The binder covers a mostly helical patch on its target, a VapC toxin family PIN domain ribonuclease, where aliphatic and aromatic side chains lie among charged ones. The starting design is a 65-residue minibinder with three helices. All structures and binding changes described here are computed predictions, not experimental observations.

Target sequence: MLDGADVFLDTSVLLYAALSKQDAPASFEKARQIILEENFATSSLILTEFFDIATNRGAVPLRKQAAADWIEKLALKPCQTVDSGLVKEGVALSAELEIPLRDALLILSARRLSCSKIYTERLYGLRLPDLEIINPFK

Starting binder sequence: DEDEDEDEDEDELYTELFLEILAKFRNNPELYEIAAKLFIIMYKAGFSAKEMRAFFEAGYEEAKQ

Computed backbone of the complex, before any changes:
């Protein structure tokens, strides 16, 4: 299996798929469709954010074992390691584009895995020559 | 109560199958694509999690041949 993907997923896509059946059923279904149908990637940052938010968010958070089961399966897909080098590149990109560091790391992780798209609810209006920023829940 | 328990169990069974499909056929993208599309279709058509589990397990046995 190649070490790359077509689309990079922001944390919110994973959260909709894991948590939002009752609160946002259309987004829940769309997120699960994306995860099954897309050749997607994540990063160690995204998986970390997912676990933390999913086990602490809302009225009925996931139990830690349930969140761990999600991590186990999601980690089988391409996953960009966020090492100190990527963080340093992210600081520079964050300053250049005037975006938060975590958003810069989304962009850099997608590039490292040769994605052509990022699925996110953030970065509205940002235009990049190499990546299409898409909100799939609009 | 039993109806609520069935709903929670049903959601957990759908999630378990969803995550299993995600991991299945890692080295066979054509079979993966078929399994993923069928999961989505059957879920939207209202099949129960038990019906879907049975269907996919039968398909796994045929695919081993």
């Amino acid at each position: 299996m190649l070490d790359g993907a077509d689309v990079f997923l922001d944390t919110s896509v994973l959260l909709y798929a894991a948590l939002s059946k009752q609160d946002a059923p259309a987004s829940f279904e769309k997120a699960r469709q994306i995860i099954l149908e897309e050749n997607f990637a994540t990063s160690s940052l995204i998986l970390t954010e997912f676990f933390d938010i999913a086990t602490n968010r809302g009225a009925v958070p996931l139990r830690k074992q349930a969140a761990a089961d999600w991590i186990e399966k999601l980690a089988l897909k391409p996953c960009q390691t966020v090492d100190s080098g990527l963080v340093k590149e992210g600081v520079a990109l964050s300053a250049e584009l005037e975006i938060p560091l975590r958003d810069a790391l989304l962009i850099l992780s997608a590039r490292r895995l040769s994605c052509s798209k990022i699925y996110t609810e953030r970065l509205y209006g940002l235009r990049l020559p190499d990546l299409e920023i898409i909100n799939p829940f609009k | 109560d039993e109806d609520e328990d069935e709903d929670e169990d049903e959601d957990e069974l759908y999630t378990e199958l969803f995550l299993e499909i995600l991991a299945k056929f890692r080295n066979n993208p054509e079979l993966y694509e078929i399994a993923a599309k069928l999961f989505i279709i059957m879920y939207k058509a209202g099949f129960s999690a038990k019906e879907m589990r049975a269907f996919f397990e039968a398909g796994y046995e045929e695919a081993k041949q």

On the binder's first helix, F18, L19 and L22 together cover target I35, L36, W70 and K73, while D11 and T15 make polar contacts with target K21 and R32. The second helix gathers Y32, A36, F39 and I40 around target L36. Each mutant is made from, and compared with, the best design so far, called the working design.

The mutant R26H+A36S has lower predicted affinity than the starting design. Binder R26, in the loop after the first helix, rests against target L76 and hydrogen-bonds to its backbone; the shorter histidine keeps the contact but loses the bond. Serine at binder position 36 still meets target L36, but brings a hydroxyl to a nonpolar contact. Either change could account for the loss.

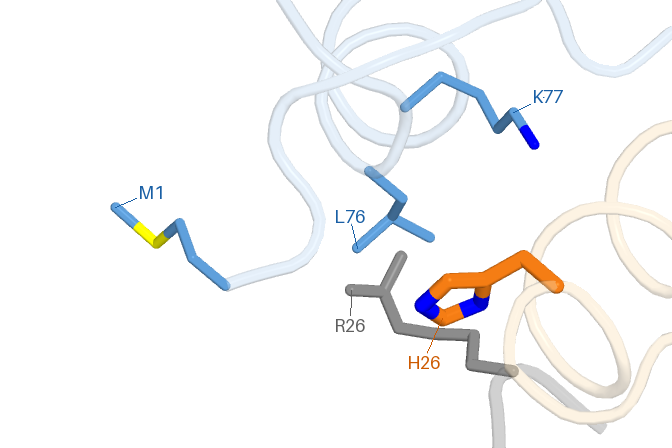
R26H beside target M1, L76 and K77, with the old side chain in gray, the new one in orange and target residues in blue. Dashes in these pictures mark polar contacts in a single prediction; only those that persist from model to model count as bonds in the text.

Per the model, binding after T15V+K37Q moves sharply downward. Binder T15 hydrogen-bonds to target R32 and lies against target W70, whereas K37, on the second helix, has no lasting partner. The mutant cannot be placed reliably on the target. Valine resembles threonine in shape but lacks its hydroxyl, so the missing bond is a plausible cause, although K37Q may contribute.

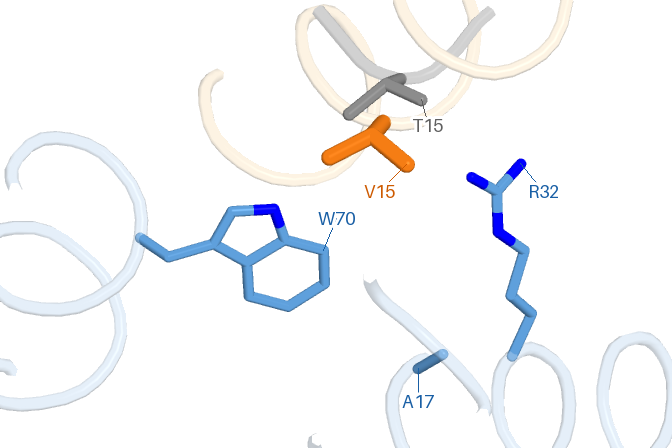
T15V with target A17, R32 and W70.

D5T+T15S is likely to be very detrimental to binding, and its bound position is uncertain. Binder D5 lies in a loop without steady target contact. Serine at position 15 retains a hydroxyl but gives up the methyl group, suggesting that threonine may need both to fit between target R32 and W70. The paired change leaves this unproven.

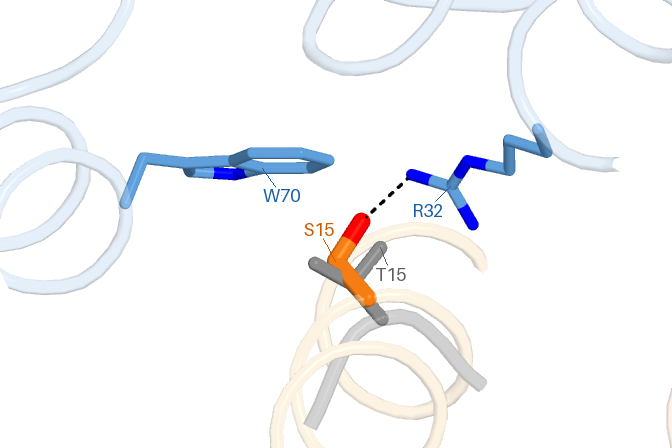
T15S with target R32 and W70.

Predicted binding drops steeply with L19F+R26A. Binder L19 originally touches target W70 and K73; the mutant adopts a different pose, with phenylalanine against target I35, K73 and L74. Alanine at position 26 loses the arginine's hold on target L76. Added bulk in the first helix and a lost loop anchor may both encourage the shift.

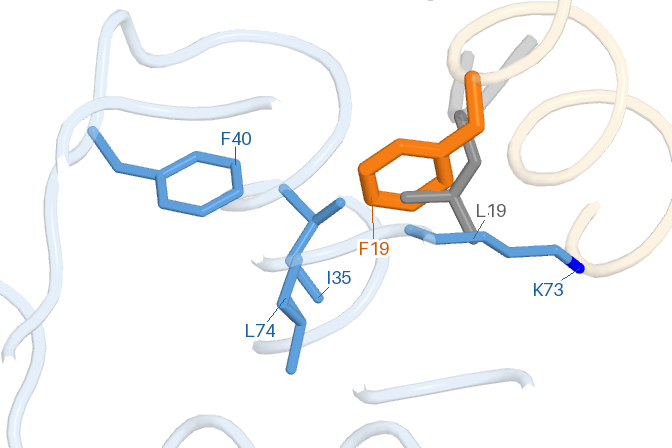
L19F with target I35, F40, K73 and L74, the old binder laid onto the new pose.

Computed affinity is greatly diminished by Y32I+A36R. Both original residues contact target L36 from the second helix, and the tyrosine also hydrogen-bonds to its backbone. No dependable complex emerges for the mutant. Isoleucine cannot supply that bond, and a long, charged arginine probably fits poorly where alanine sits against leucine.

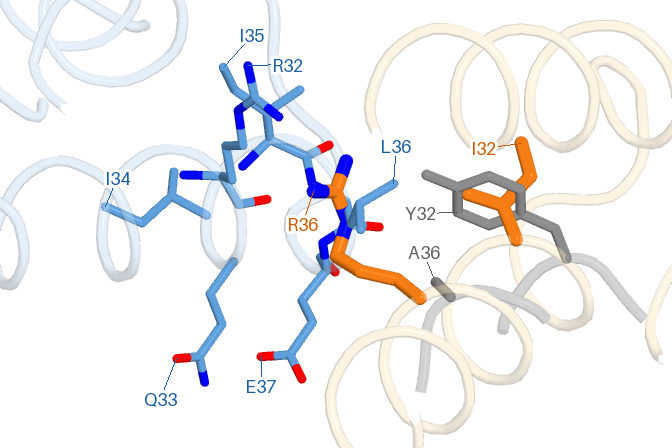
Y32I+A36R laid onto the earlier design's pose, with target R32 through E37.

According to the model, N27D+K50E moves binding upward. Neither binder position, 27 in the loop or 50 on the third helix, contacts the target steadily before or after, so contacts do not explain the gain. A more negative binder might suit the patch's lysines and arginines, but this is conjecture. Both changes enter the working design, until now the starting sequence.

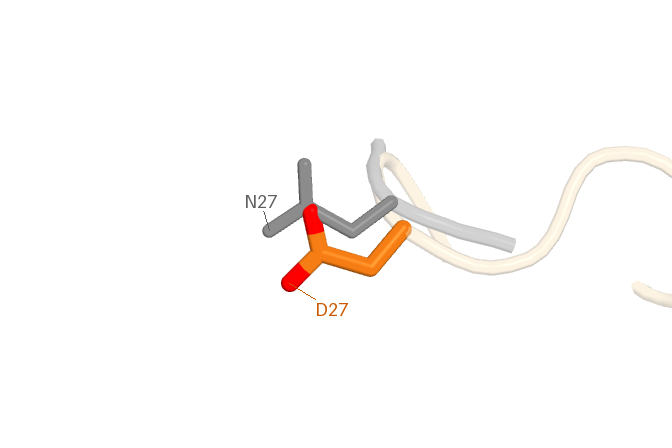
N27D, with no target residue close enough to be drawn.

L22F+Y32E is expected to harm binding severely. Binder L22 sits against target I35 and K73, and Y32 holds the backbone of target L36; the mutant has no well-defined placement. Phenylalanine may crowd the leucine's site, while glutamate has neither the tyrosine's ring nor its hydrogen-bond donor.

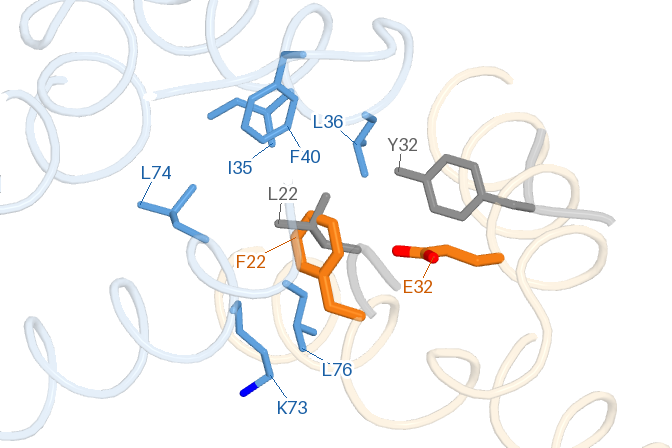
L22F+Y32E with target I35, L36, F40, K73, L74 and L76.

Given K37Q+K44F, modelled binding falls far below that of the working design. These second-helix lysines only graze the target, K37 at E37 and K44 at E29 and Q33, yet without them the binding mode becomes uncertain. Their positive charges may complement this acidic edge. Because K37Q also accompanies T15V, it could contribute to both losses.

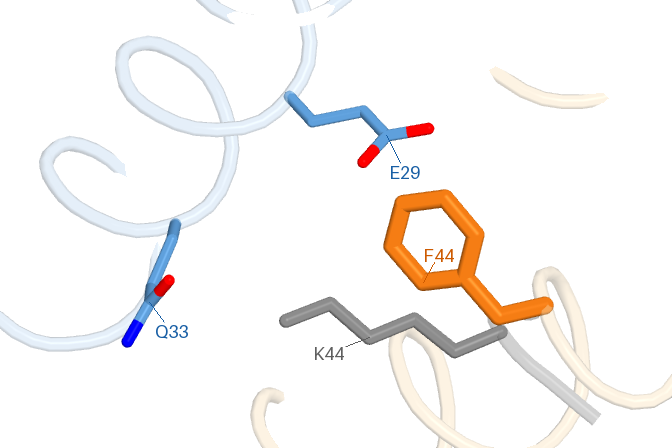
K44F laid onto the earlier design's pose, with target E29 and Q33.

With K24N+K64Q, predicted affinity is diminished. Binder positions 24, in the loop, and 64, on the third helix, make no steady target contact as lysines or as neutral amides. Elsewhere, binder I21 loses its contact with target L36. This hints at an indirect effect, but the changed sites themselves offer no explanation.

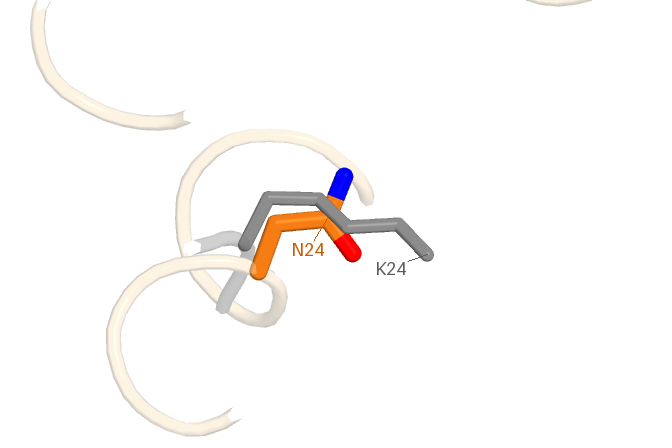
K24N, with no target residue near enough to be shown.

In the model, binding after I40L+Y43W moves upward. On the second helix, leucine preserves the isoleucine's contacts with target Q33, L36 and E37. Binder Y43 only brushes target K21, F28 and E29, whereas tryptophan settles against F28, E29 and R32. Binder L22 also gains contact with target L36, and binder K44 a hydrogen bond to target Q33. The larger indole plausibly fills this edge better, though neither change is tested alone. Both are carried forward.

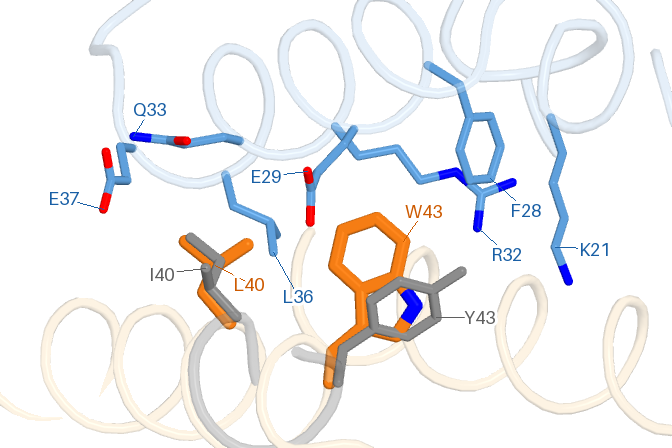
I40L+Y43W with target K21, F28, E29, R32, Q33, L36 and E37.

F39T+K44N is likely to be strongly detrimental relative to the new working design. Binder F39 leans on target L36, while K44 lies along target E29 and bonds to Q33. The mutant finds no reliable position. Both replacements are shorter, so threonine may leave the leucine partly uncovered, and the uncharged asparagine may fall short of the lysine's partners.

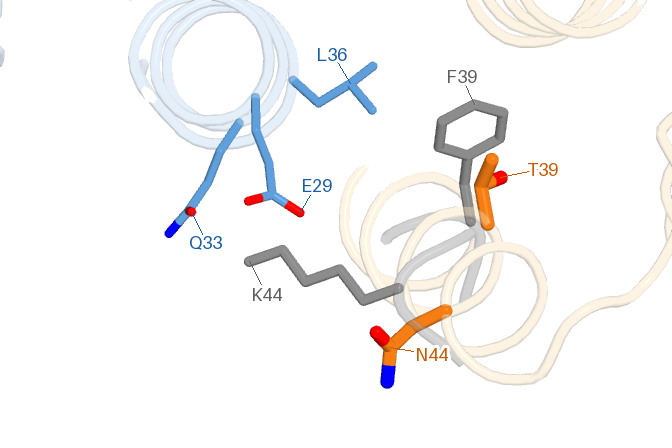
F39T+K44N laid onto the earlier design's pose, with target E29, Q33 and L36.

Computed binding drops sharply with L19N+K44R, leaving the complex poorly defined. Binder L19 now contacts target D69, W70 and K73, and a polar asparagine is probably a poor substitute against the tryptophan ring and the lysine's hydrocarbon stem. Arginine preserves the charge at binder position 44, but its broader tip may not reproduce the bond to target Q33.

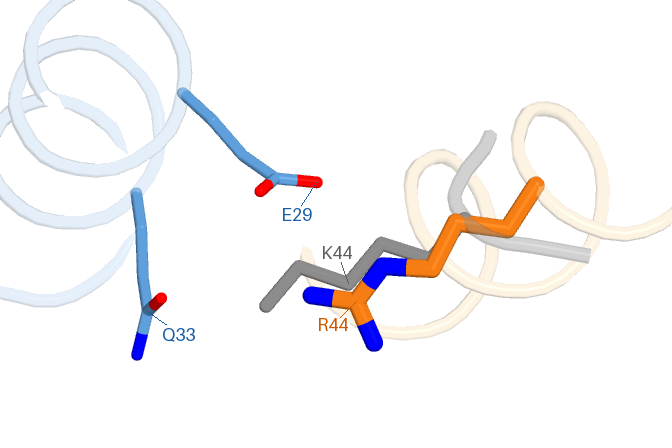
K44R laid onto the earlier design's pose, with target E29 and Q33.

For D11E+F39H, modelled affinity is much reduced. Binder D11 forms a salt bridge with target K21, and F39 helps cover target L36; the mutant's contacts cannot be assigned with confidence. Glutamate keeps the charge but may carry it too far, while histidine offers the leucine a smaller, more polar ring.

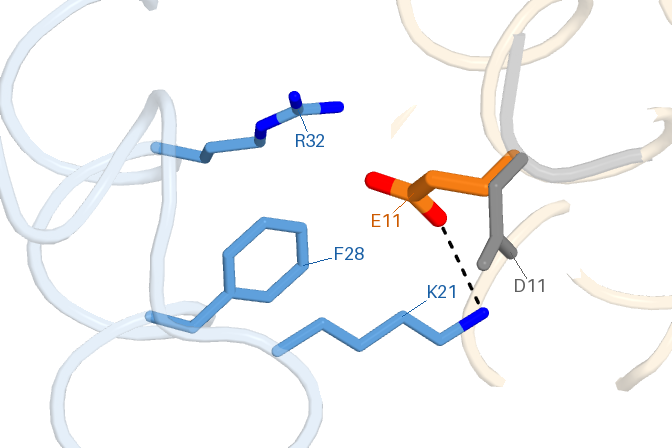
D11E with target K21, F28 and R32.

The model has binding moving far downward after I21L+Y32K. Binder position 21 skims target L36 with either side chain. Lysine at position 32, however, forfeits the bond to the L36 backbone and places positive charge near target K77. Binder L22 exchanges target L36 for F40, and binder L40 loses target L36 and E37. New contacts, from binder A36 to target E37 and a salt bridge from binder K44 to target E29, apparently do not compensate. All three replacements of Y32 thus accompany large losses, consistent with a specific role for tyrosine.

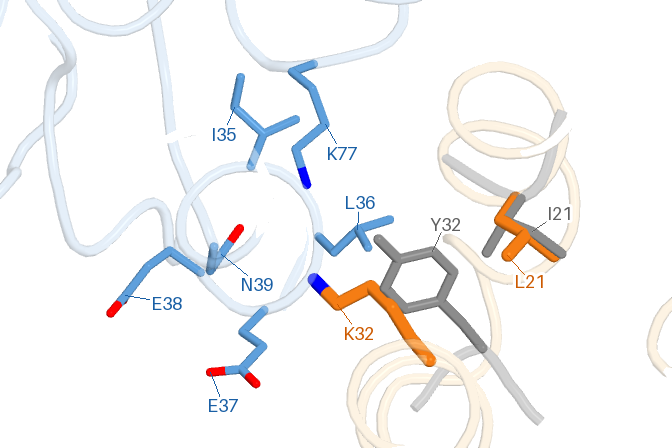
I21L+Y32K with target I35 through N39 and K77.

D11K+F18I is predicted to be highly unfavorable, with no settled binding mode. Lysine at binder position 11 would face target K21 with like charge in place of a salt bridge. Binder F18 spans target R32, I35, L36 and W70 at the center of the patch, an area that the smaller, branched isoleucine probably cannot cover.

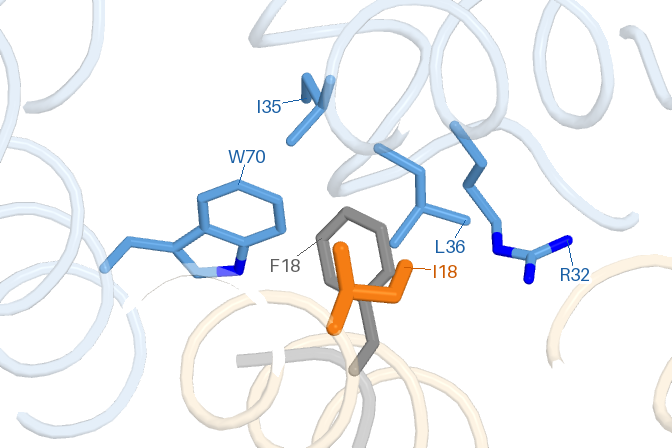
F18I with target R32, I35, L36 and W70.

Given L22D+R26H, expected binding falls steeply. Binder L22 lies against target I35, L36 and K73, while R26 touches target L76, now without its earlier hydrogen bond. The mutant's placement is unresolved. Burying an aspartate against two aliphatic residues is probably costly, although R26H, present in an earlier weakened mutant, may share the blame.

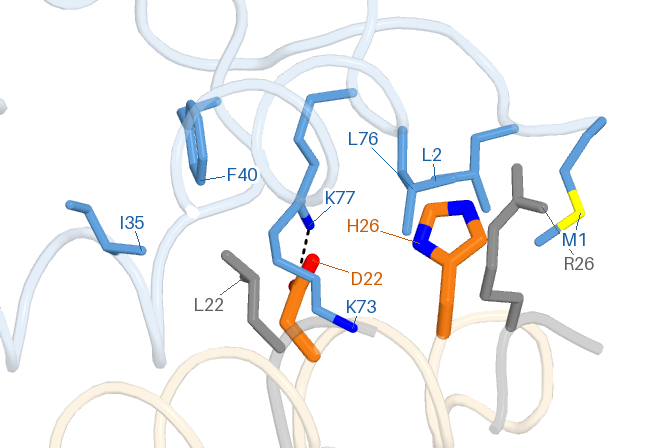
L22D+R26H with target residues including I35, F40, K73, L76 and K77.

Predicted affinity is greatly diminished after L19E+A23W, and no trustworthy arrangement is found. Binder L19 meets target D69, W70 and K73, and A23 touches the same lysine. Glutamate would bring negative charge near D69 and, like asparagine before it, remove nonpolar surface from W70. Tryptophan may also be too large for the alanine's place.

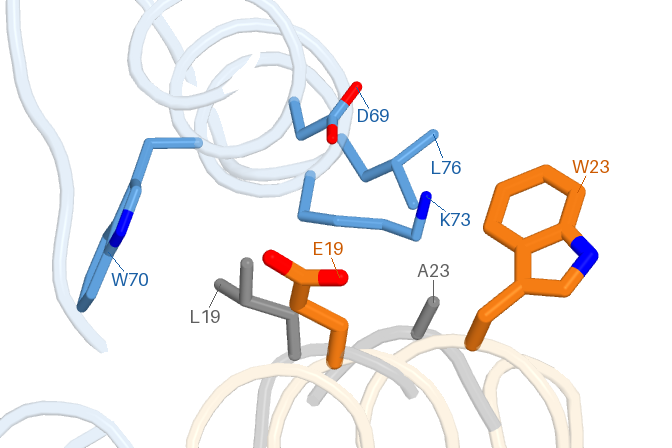
L19E+A23W laid onto the earlier design's pose, with target D69, W70, K73 and L76.

Per the model, binding after E33K+G59F moves upward. Neither binder position, 33 on the second helix or 59 on the third, has a steady target partner before or after, although binder L22 gains contact with target K77. Replacing a helical glycine might stabilize the binder's fold, but the contacts do not establish a cause. Both changes are kept.

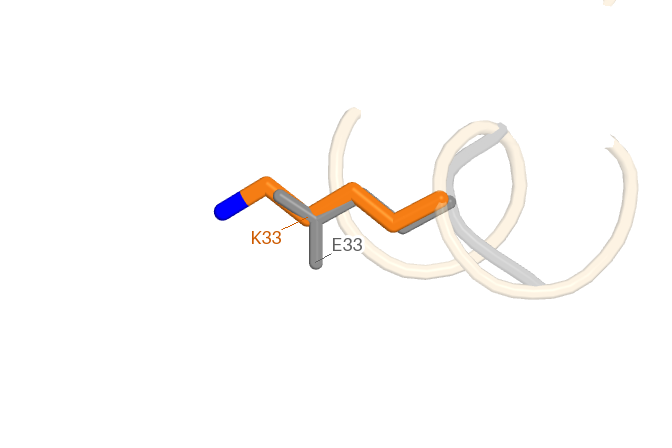
E33K, with no target residue close enough to appear.

The best design overall therefore carries N27D+E33K+I40L+Y43W+K50E+G59F. It is predicted to bind far better than the starting design, and its interface is modelled with confidence.

Final binder sequence: DEDEDEDEDEDELYTELFLEILAKFRDNPELYKIAAKLFLIMWKAGFSAEEMRAFFEAFYEEAKQ

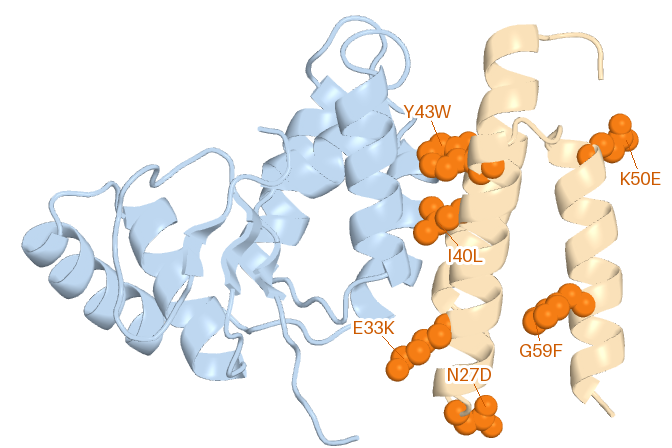
The final complex, with the target in pale blue, the binder in pale orange and side chains that differ from the start as orange spheres.

Against this target, the predictions favor a nonpolar center over I35, L36 and W70, supplied by the binder's aromatic F18 and F39 and aliphatic L19, L22 and L40, with small alanines at 23 and 36. Around it they favor aspartate at 11 for target K21, threonine at 15 for R32 and W70, arginine at 26 against L76, and tyrosine at 32 for the L36 backbone. At the edge, binder W43 provides a broad ring for target F28, E29 and R32, and binder K44 a long, positive hydrogen-bond donor beside E29 and Q33.

Because the changes come in pairs, these preferences for single positions remain inferences. The predictions disfavor polar or charged groups in the center, extra bulk at closely fitted positions, and positive charge facing target K21 or K77. The favored designs keep the central contacts while extending the edge of the interface or altering positions outside it.